User: The target is a 4'-phosphopantetheinyl transferase domain-containing protein from Flavobacterium.

Target sequence: MIGNDVVDLVLAKTESNWRRKGYLDKLYTTWEQTIIKKSVHPDEMVWVLWSIKESVYKAYQRIEYNEGFYPIKIEVQSLENDGDGYNSTTALFGILFYGQTTIKDGIVHTVVVQYKSDLEKIKRLPVTNYKKNKKGLPIHVHTGAPVSVSHHGRSTIVVGLDYNNL

Starting nanobody: QVQLVESGGGLVQAGGSLRLSCAASGSTISNKVNGWYRQAPGKQRELVAAIFIDDNILYADSVKGRFTISRDNAKNTVYLQMNSLKPGDTAVYYCNLREYRGPDYEDYWGQGTQVTVSS

The two are predicted to dock like this:
């Protein structure tokens, strides 16, 4: 299972006022809010955590379709700085996901997988390399394998797992 | 009626080992999140380790490499092997079983077992 989310930080700043009363309480757990408040760059951390939650939601849709998106129920369990990004673990409905987040040139990009061994299989694909299956889910045009697609602002990113290197 | 009974706590010197057990009755541990939590005096309860429904395991950073969570579905029992114990590991340890029903969940807790690590 794979999910991704891209956030253009410049665009996100114009689209959201996350500092308004009640915003964090509605969408983020107490622990996640603590991480935001302690961060050197709280604006960036809000979107890092959001991109993780969105990525997990997208990955989970392939396990079981859920019409509702409830970020508060997508609970980040750990977040470790790894140079220019983060490694994370996140729980949703008793399933644990592993995430890698990169931040470069004002772009936050998160990819999550269900198994830790799949982290090394993540590949960025050309934007022409996906199509939708009969259920509307993105798949690789050649292999039919699951892929994830995210678009925000100036960026569109397609990711998949490289099963051919197994 | 779900009951979780912890055992294996006690007094141990720093560097020592303990193995906690959590025997469940009234509910199977399979297909549920199985967790160990701890609470030191004056502190909030914190997650120590959990086995998720998909068998993925999460450890708190403070115990990684020292503690091992496992389960035996046939015995309906969850274990926590605690090695290289430190005085900072002193707490009441609680077993947790989290059962999901769609988007909602129900938590079941044991009564706790005391672990005391002397220096």
């Amino acid at each position: 299972m794979i999910g991704n989310d891209v956030v253009d930080l410049v665009l996100a700043k114009t689209e959201s006022n996350w500092r308004r009363k009640g915003y964090l309480d509605k969408l983020y757990t107490t622990w996640e809010q603590t991480i935001i408040k302690k961060s050197v760059h709280p604006d960036e951390m809000v979107w890092v955590l959001w991109s993780i939650k969105e990525s997990v939601y997208k990955a989970y849709q392939r396990i079981e379709y859920n019409e509702g998106f409830y970020p508060i129920k997508i609970e980040v369990q750990s977040l470790e700085n790894d140079g220019d990004g983060y490694n994370s673990t996140t729980a949703l409905f008793g399933i644990l996901f592993y995430g890698q987040t990169t931040i470069k040139d004002g772009i936050v990009h998160t990819v999550v997988v269900q198994y830790k061994s799949d982290l090394e299989k993540i590949k960025r694909l050309p934007v022409t390399n996906y199509k939708k299956n009969k259920k509307g889910l993105p798949i690789h045009v050649h292999t039919g394998a699951p892929v994830s697609v995210s678009h925000h602002g100036r960026s569109t990113i397609v990711v998949g797992l490289d099963y051919n290197n197994l | 009626q779900v009951q979780l009974v912890e055992s294996g706590g006690g007094l141990v010197q720093a560097g020592g080992s303990l193995r906690l057990s959590c025997a469940a009755s009234g509910s199977t541990i399979s297909n549920k999140v199985n967790g160990w939590y701890r609470q030191a005096p004056g502190k909030q309860r914190e997650l120590v380790a959990a086995i998720f429904i998909d068998d993925n395991i999460l450890y708190a950073d403070s115990v990684k490499g020292r503690f091992t969570i496992s389960r035996d579905n046939a015995k309906n029992t969850v274990y926590l092997q605690m090695n290289s114990l430190k005085p900072g590991d002193t707490a009441v340890y609680y077993c947790n079983l989290r059962e999901y029903r769609g988007p909602d969940y129900e938590d079941y807790w044991g009564q706790g077992t005391q672990v005391t690590v002397s220096s």

None of these binders has been made or assayed, so all structures and binding effects are predictions.

Is binding enhanced by the nanobody mutant Tyr100His + Asp104Glu?

Model: No, predicted binding is diminished. In the parent's CDR3, Tyr100 rests against target Phe93 and Gly94, and Asp104 forms a salt bridge with target Lys73. The mutant cannot be placed reliably, and neither edit can be blamed individually.

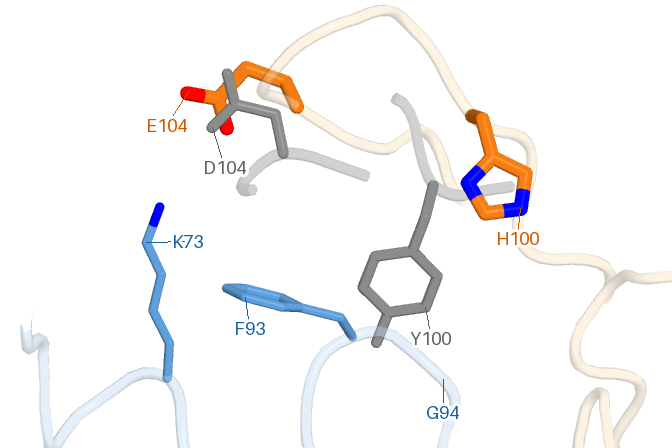
Tyr100His + Asp104Glu overlaid on the parent's pose, with old side chains gray, new ones orange, and target Lys73, Phe93 and Gly94 blue. Throughout, dashed lines are the polar contacts of just the one model drawn; the text follows the consensus of the predictions, so the two can differ.

User: If we make Phe52Asn, do we lose affinity?

Model: Yes, predicted affinity falls. Phe52 in CDR2 covers target Ala91, Gly94 and Leu96. No dependable binding mode emerges with asparagine, which is probably too small and polar for this nonpolar patch.

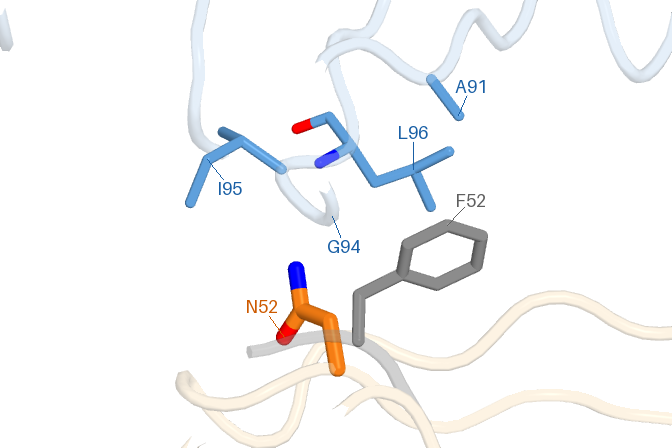
Phe52Asn overlaid on the parent's pose, beside target Ala91, Gly94 and Leu96.

User: Weaker or stronger: the binder with Asn56Val + Leu58Tyr?

Model: Weaker, as modelled. In CDR2, Asn56 hydrogen-bonds to the target backbone at Leu96 and Gln114, while Leu58 contacts target Gln77 and Thr89. Valine's side chain cannot hydrogen-bond and tyrosine may crowd its neighbours, but the mutant's placement is uncertain.

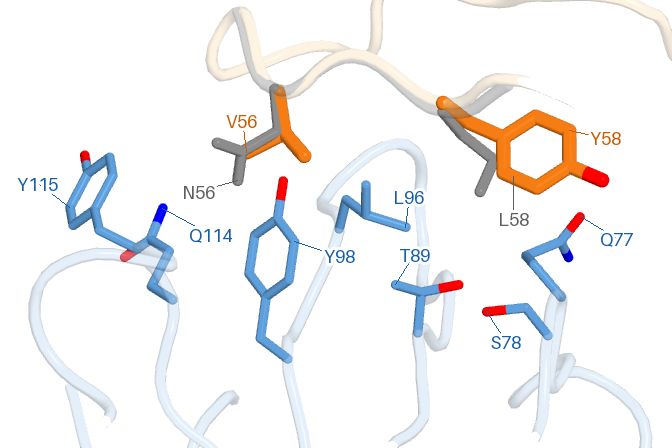
Asn56Val + Leu58Tyr overlaid on the parent's pose, near target Gln77, Thr89, Leu96 and Gln114.

User: Does Phe52Ser + Ile57Gln reduce affinity?

Model: Yes, it reduces computed affinity and leaves the orientation unresolved. Serine removes the ring lying on target Ala91, Gly94 and Leu96, while binder Ile57 only grazes target Leu96 and Tyr98. Ring loss would fit the Phe52Asn result, though either edit could contribute.

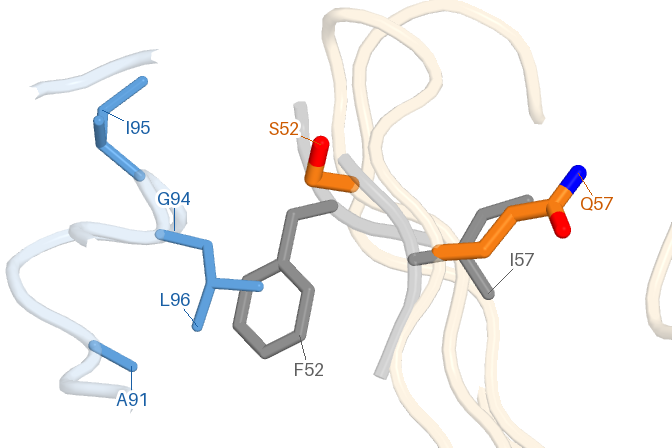
Phe52Ser + Ile57Gln overlaid on the parent's pose, near target Ala91, Gly94 and Leu96.

User: Does Ile53Arg bring about stronger binding than the parent's?

Model: No, predicted binding weakens. Ile53 in CDR2 sits against target Gly94, their backbones hydrogen-bonded. This mutant has no trustworthy bound structure, so contacts do not explain the loss.

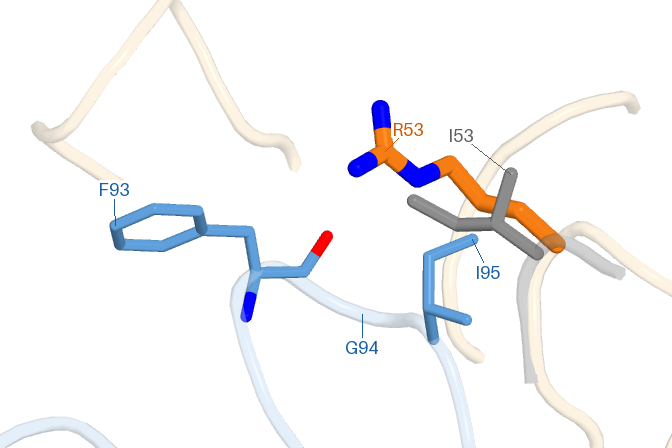
Ile53Arg overlaid on the parent's pose, beside target Phe93, Gly94 and Ile95.

User: Explain what Phe52Tyr does to binding.

Model: It impairs modelled binding. The edit adds a hydroxyl to the ring facing target Ala91, Gly94 and Leu96. That group may be hard to accommodate in this parent, but the complex is too uncertain to tell.

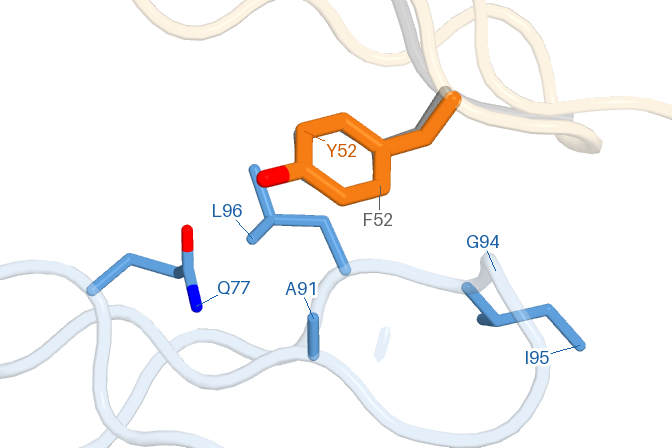
Phe52Tyr with target Gln77, Ala91, Gly94 and Leu96.

User: Is binding enhanced by Leu58Thr + Tyr100Phe?

Model: No, it is predicted to diminish. Threonine offers less nonpolar surface to target Gln77 and Thr89, and phenylalanine removes the hydroxyl from the ring beside target Phe93 and Gly94. Either could matter, and the mutant finds no convincing fit.

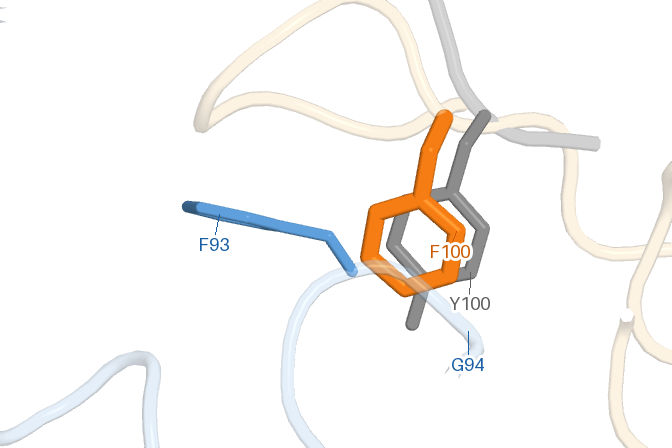
Tyr100Phe with target Phe93 and Gly94.

User: If we make Phe52Tyr + Pro103Ile, do we lose affinity?

Model: No, we gain predicted affinity, and this mutant becomes the parent. Binder Tyr52 gives up target Ala91 but stays on Gly94 and Leu96 and hydrogen-bonds to Gln77. In CDR3, Pro103 touches target Phe93 and makes a backbone hydrogen bond to Lys73, whereas Ile103 nestles against target Tyr70, Lys73 and Phe93. Binder Tyr100 and Tyr105 gain hydrogen bonds to the target's Gly94 backbone and Glu75, respectively. Since Phe52Tyr alone fares worse, Pro103Ile appears necessary to the gain, through its own packing or together with the tyrosine.

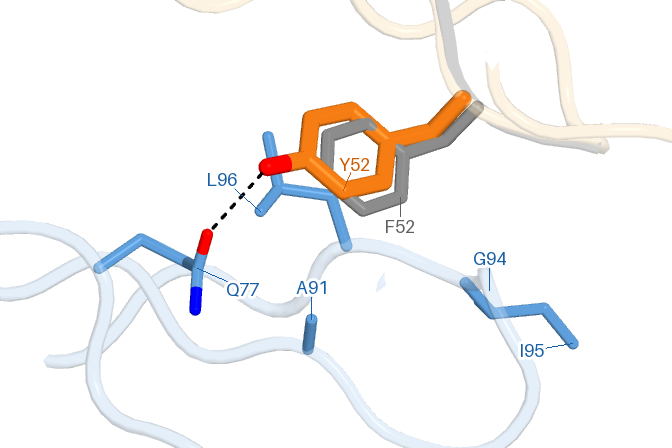
The Phe52Tyr edit of this pair, with target Gln77, Ala91, Gly94 and Leu96.

User: Weaker or stronger: the binder with Ile103Lys?

Model: Much weaker, by prediction, with no well-defined complex. The edit puts a positive charge where isoleucine meets target Tyr70, Lys73 and Phe93, plausibly spoiling nonpolar packing and repelling Lys73.

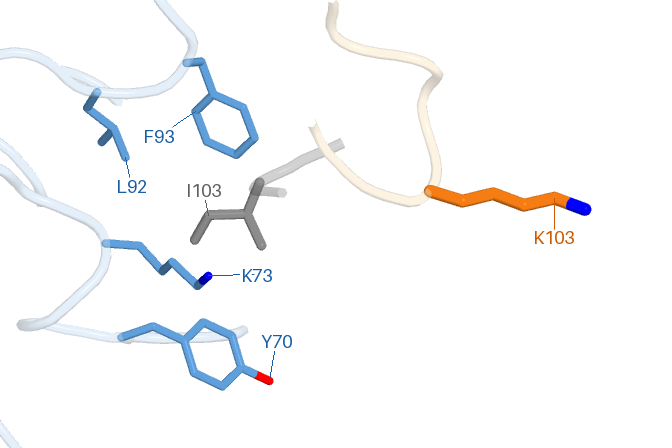
Ile103Lys overlaid on the parent's pose, near target Tyr70, Lys73 and Phe93.

User: Does Asp54Asn reduce affinity?

Model: No, it raises computed affinity greatly and is carried forward. Both residues at this CDR2 position touch target Ile95, but asparagine also hydrogen-bonds to the target's Leu96 backbone. Its amide can donate a hydrogen bond where aspartate cannot, and should cost less to bury. Binder Ile53 also gains contact with target Ile95. These gains apparently outweigh the losses: binder Leu58 leaves target Thr89, Ile103 stops packing against target Lys73, and Tyr100 loses its hydrogen bond to target Gly94.

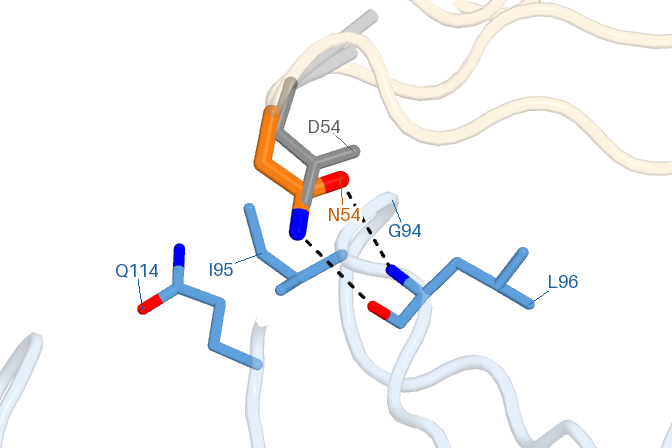
Asp54Asn with target Gly94, Ile95, Leu96 and Gln114.

User: Does Gly102Lys bring about stronger binding than the parent's?

Model: No, modelled binding weakens. Either residue at this CDR3 position only brushes target Phe93, and binder Tyr52 even gains contact with target Ala91. The contacts do not account for the decline.

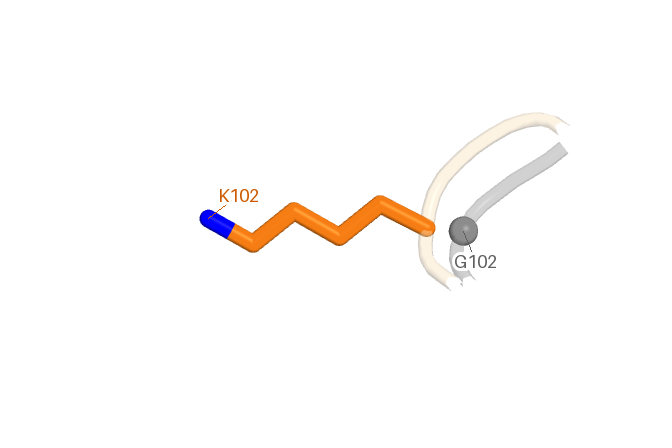
Gly102Lys, with no target residue close enough to draw.

User: Explain what Ile53Ser does to binding.

Model: It impairs predicted binding. Serine keeps the backbone pairing with target Gly94 and adds a hydrogen bond to it, but loses isoleucine's packing against Gly94 and Ile95. That loss seems to dominate, even though binder Ile103 and Asp104 regain contact with target Lys73.

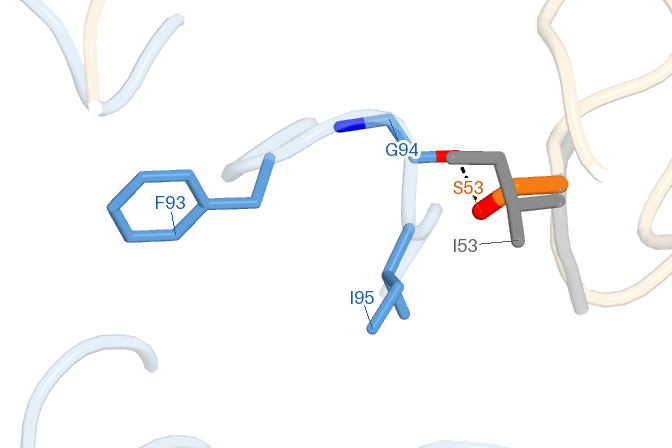
Ile53Ser with target Phe93, Gly94 and Ile95.

User: Is binding enhanced by Gly102Ser?

Model: No, computed binding is essentially unaltered, so the parent keeps glycine. Serine likewise just skims target Phe93. A salt bridge returns between binder Asp104 and target Lys73, without evident net benefit.

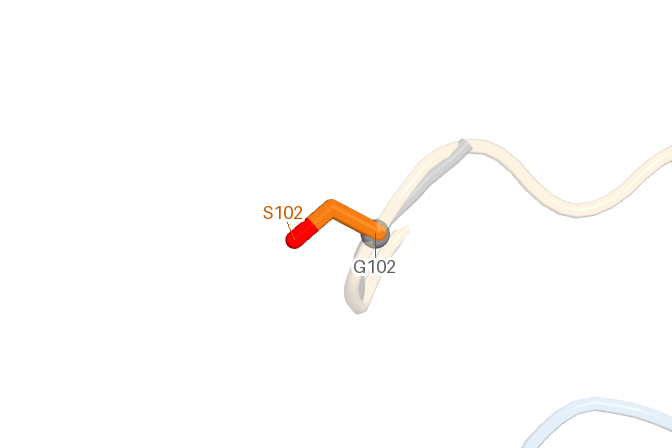
Gly102Ser, with no target residue near enough to show.

User: If we make Tyr52Leu + Ile57Thr, do we lose affinity?

Model: Yes, predicted affinity falls sharply, and the placement becomes unreliable. Leucine removes the aromatic ring from target Gly94 and Leu96, while threonine replaces an isoleucine that scarcely reaches target Leu96 and Tyr98. This fits a preference for a ring at binder position 52, although the edits are not separated.

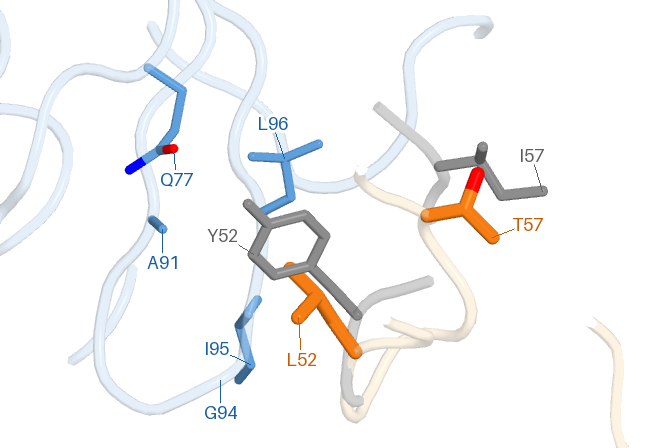
Tyr52Leu + Ile57Thr with target Gln77, Ala91, Gly94 and Leu96.

User: Weaker or stronger: the binder with Ile53Arg + Arg101Lys?

Model: Stronger, as modelled, and both edits are kept. Binder Arg53 preserves isoleucine's backbone pairing with target Gly94 and its packing against Gly94 and Ile95. It adds a salt bridge to target Glu64 and a hydrogen bond to the Phe93 backbone. Position 101 in CDR3 makes no lasting target contact with either residue. Arg53's contacts offer a plausible explanation, but Ile53Arg alone hurts the starting design, so the gain may depend on Arg101Lys, the intervening edits, or both.

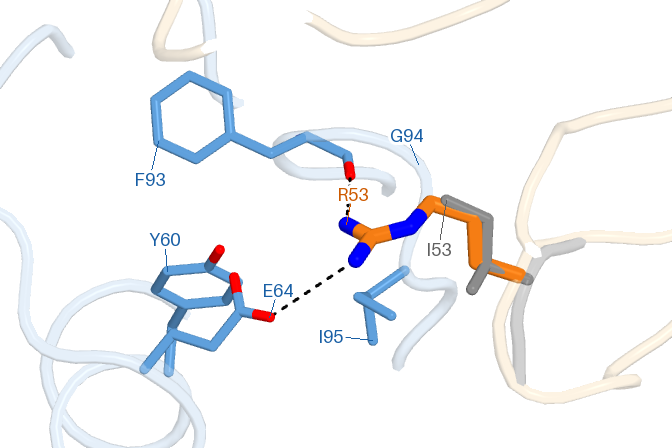
Ile53Arg with target Tyr60, Glu64, Phe93, Gly94 and Ile95.

User: Which design is best overall?

Model: The one carrying Phe52Tyr + Ile53Arg + Asp54Asn + Arg101Lys + Pro103Ile. It is predicted to bind far better than the start, with a confidently modelled interface.

Final sequence: QVQLVESGGGLVQAGGSLRLSCAASGSTISNKVNGWYRQAPGKQRELVAAIYRNDNILYADSVKGRFTISRDNAKNTVYLQMNSLKPGDTAVYYCNLREYKGIDYEDYWGQGTQVTVSS

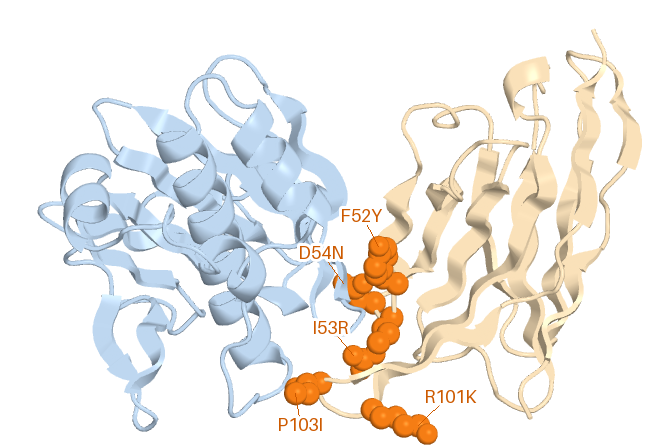
The final complex, with the target pale blue, the binder pale orange, and side chains that differ from the start as orange spheres.

User: What does this target want from a binder?

Model: The predictions favor CDR2 lying along target Phe93 to Leu96, combining nonpolar packing with hydrogen bonds to the target backbone. On the binder, that means an aromatic ring at 52, a neutral amide at 54, and a side chain at 53 with enough hydrocarbon to cover target Gly94 and Ile95. In CDR3, they favor nonpolar isoleucine at 103 against target Tyr70, Lys73 and Phe93. Context matters, since binder Tyr52 and Arg53 come out ahead only alongside other edits.

The predictions also support keeping binder Asn56, Leu58, Tyr100 and Asp104, though these are only edited in pairs. Framework Lys64, never edited, forms a salt bridge with target Glu80. The binder changes they disfavor are losing the ring at 52, serine at 53, and lysine at 102 or 103.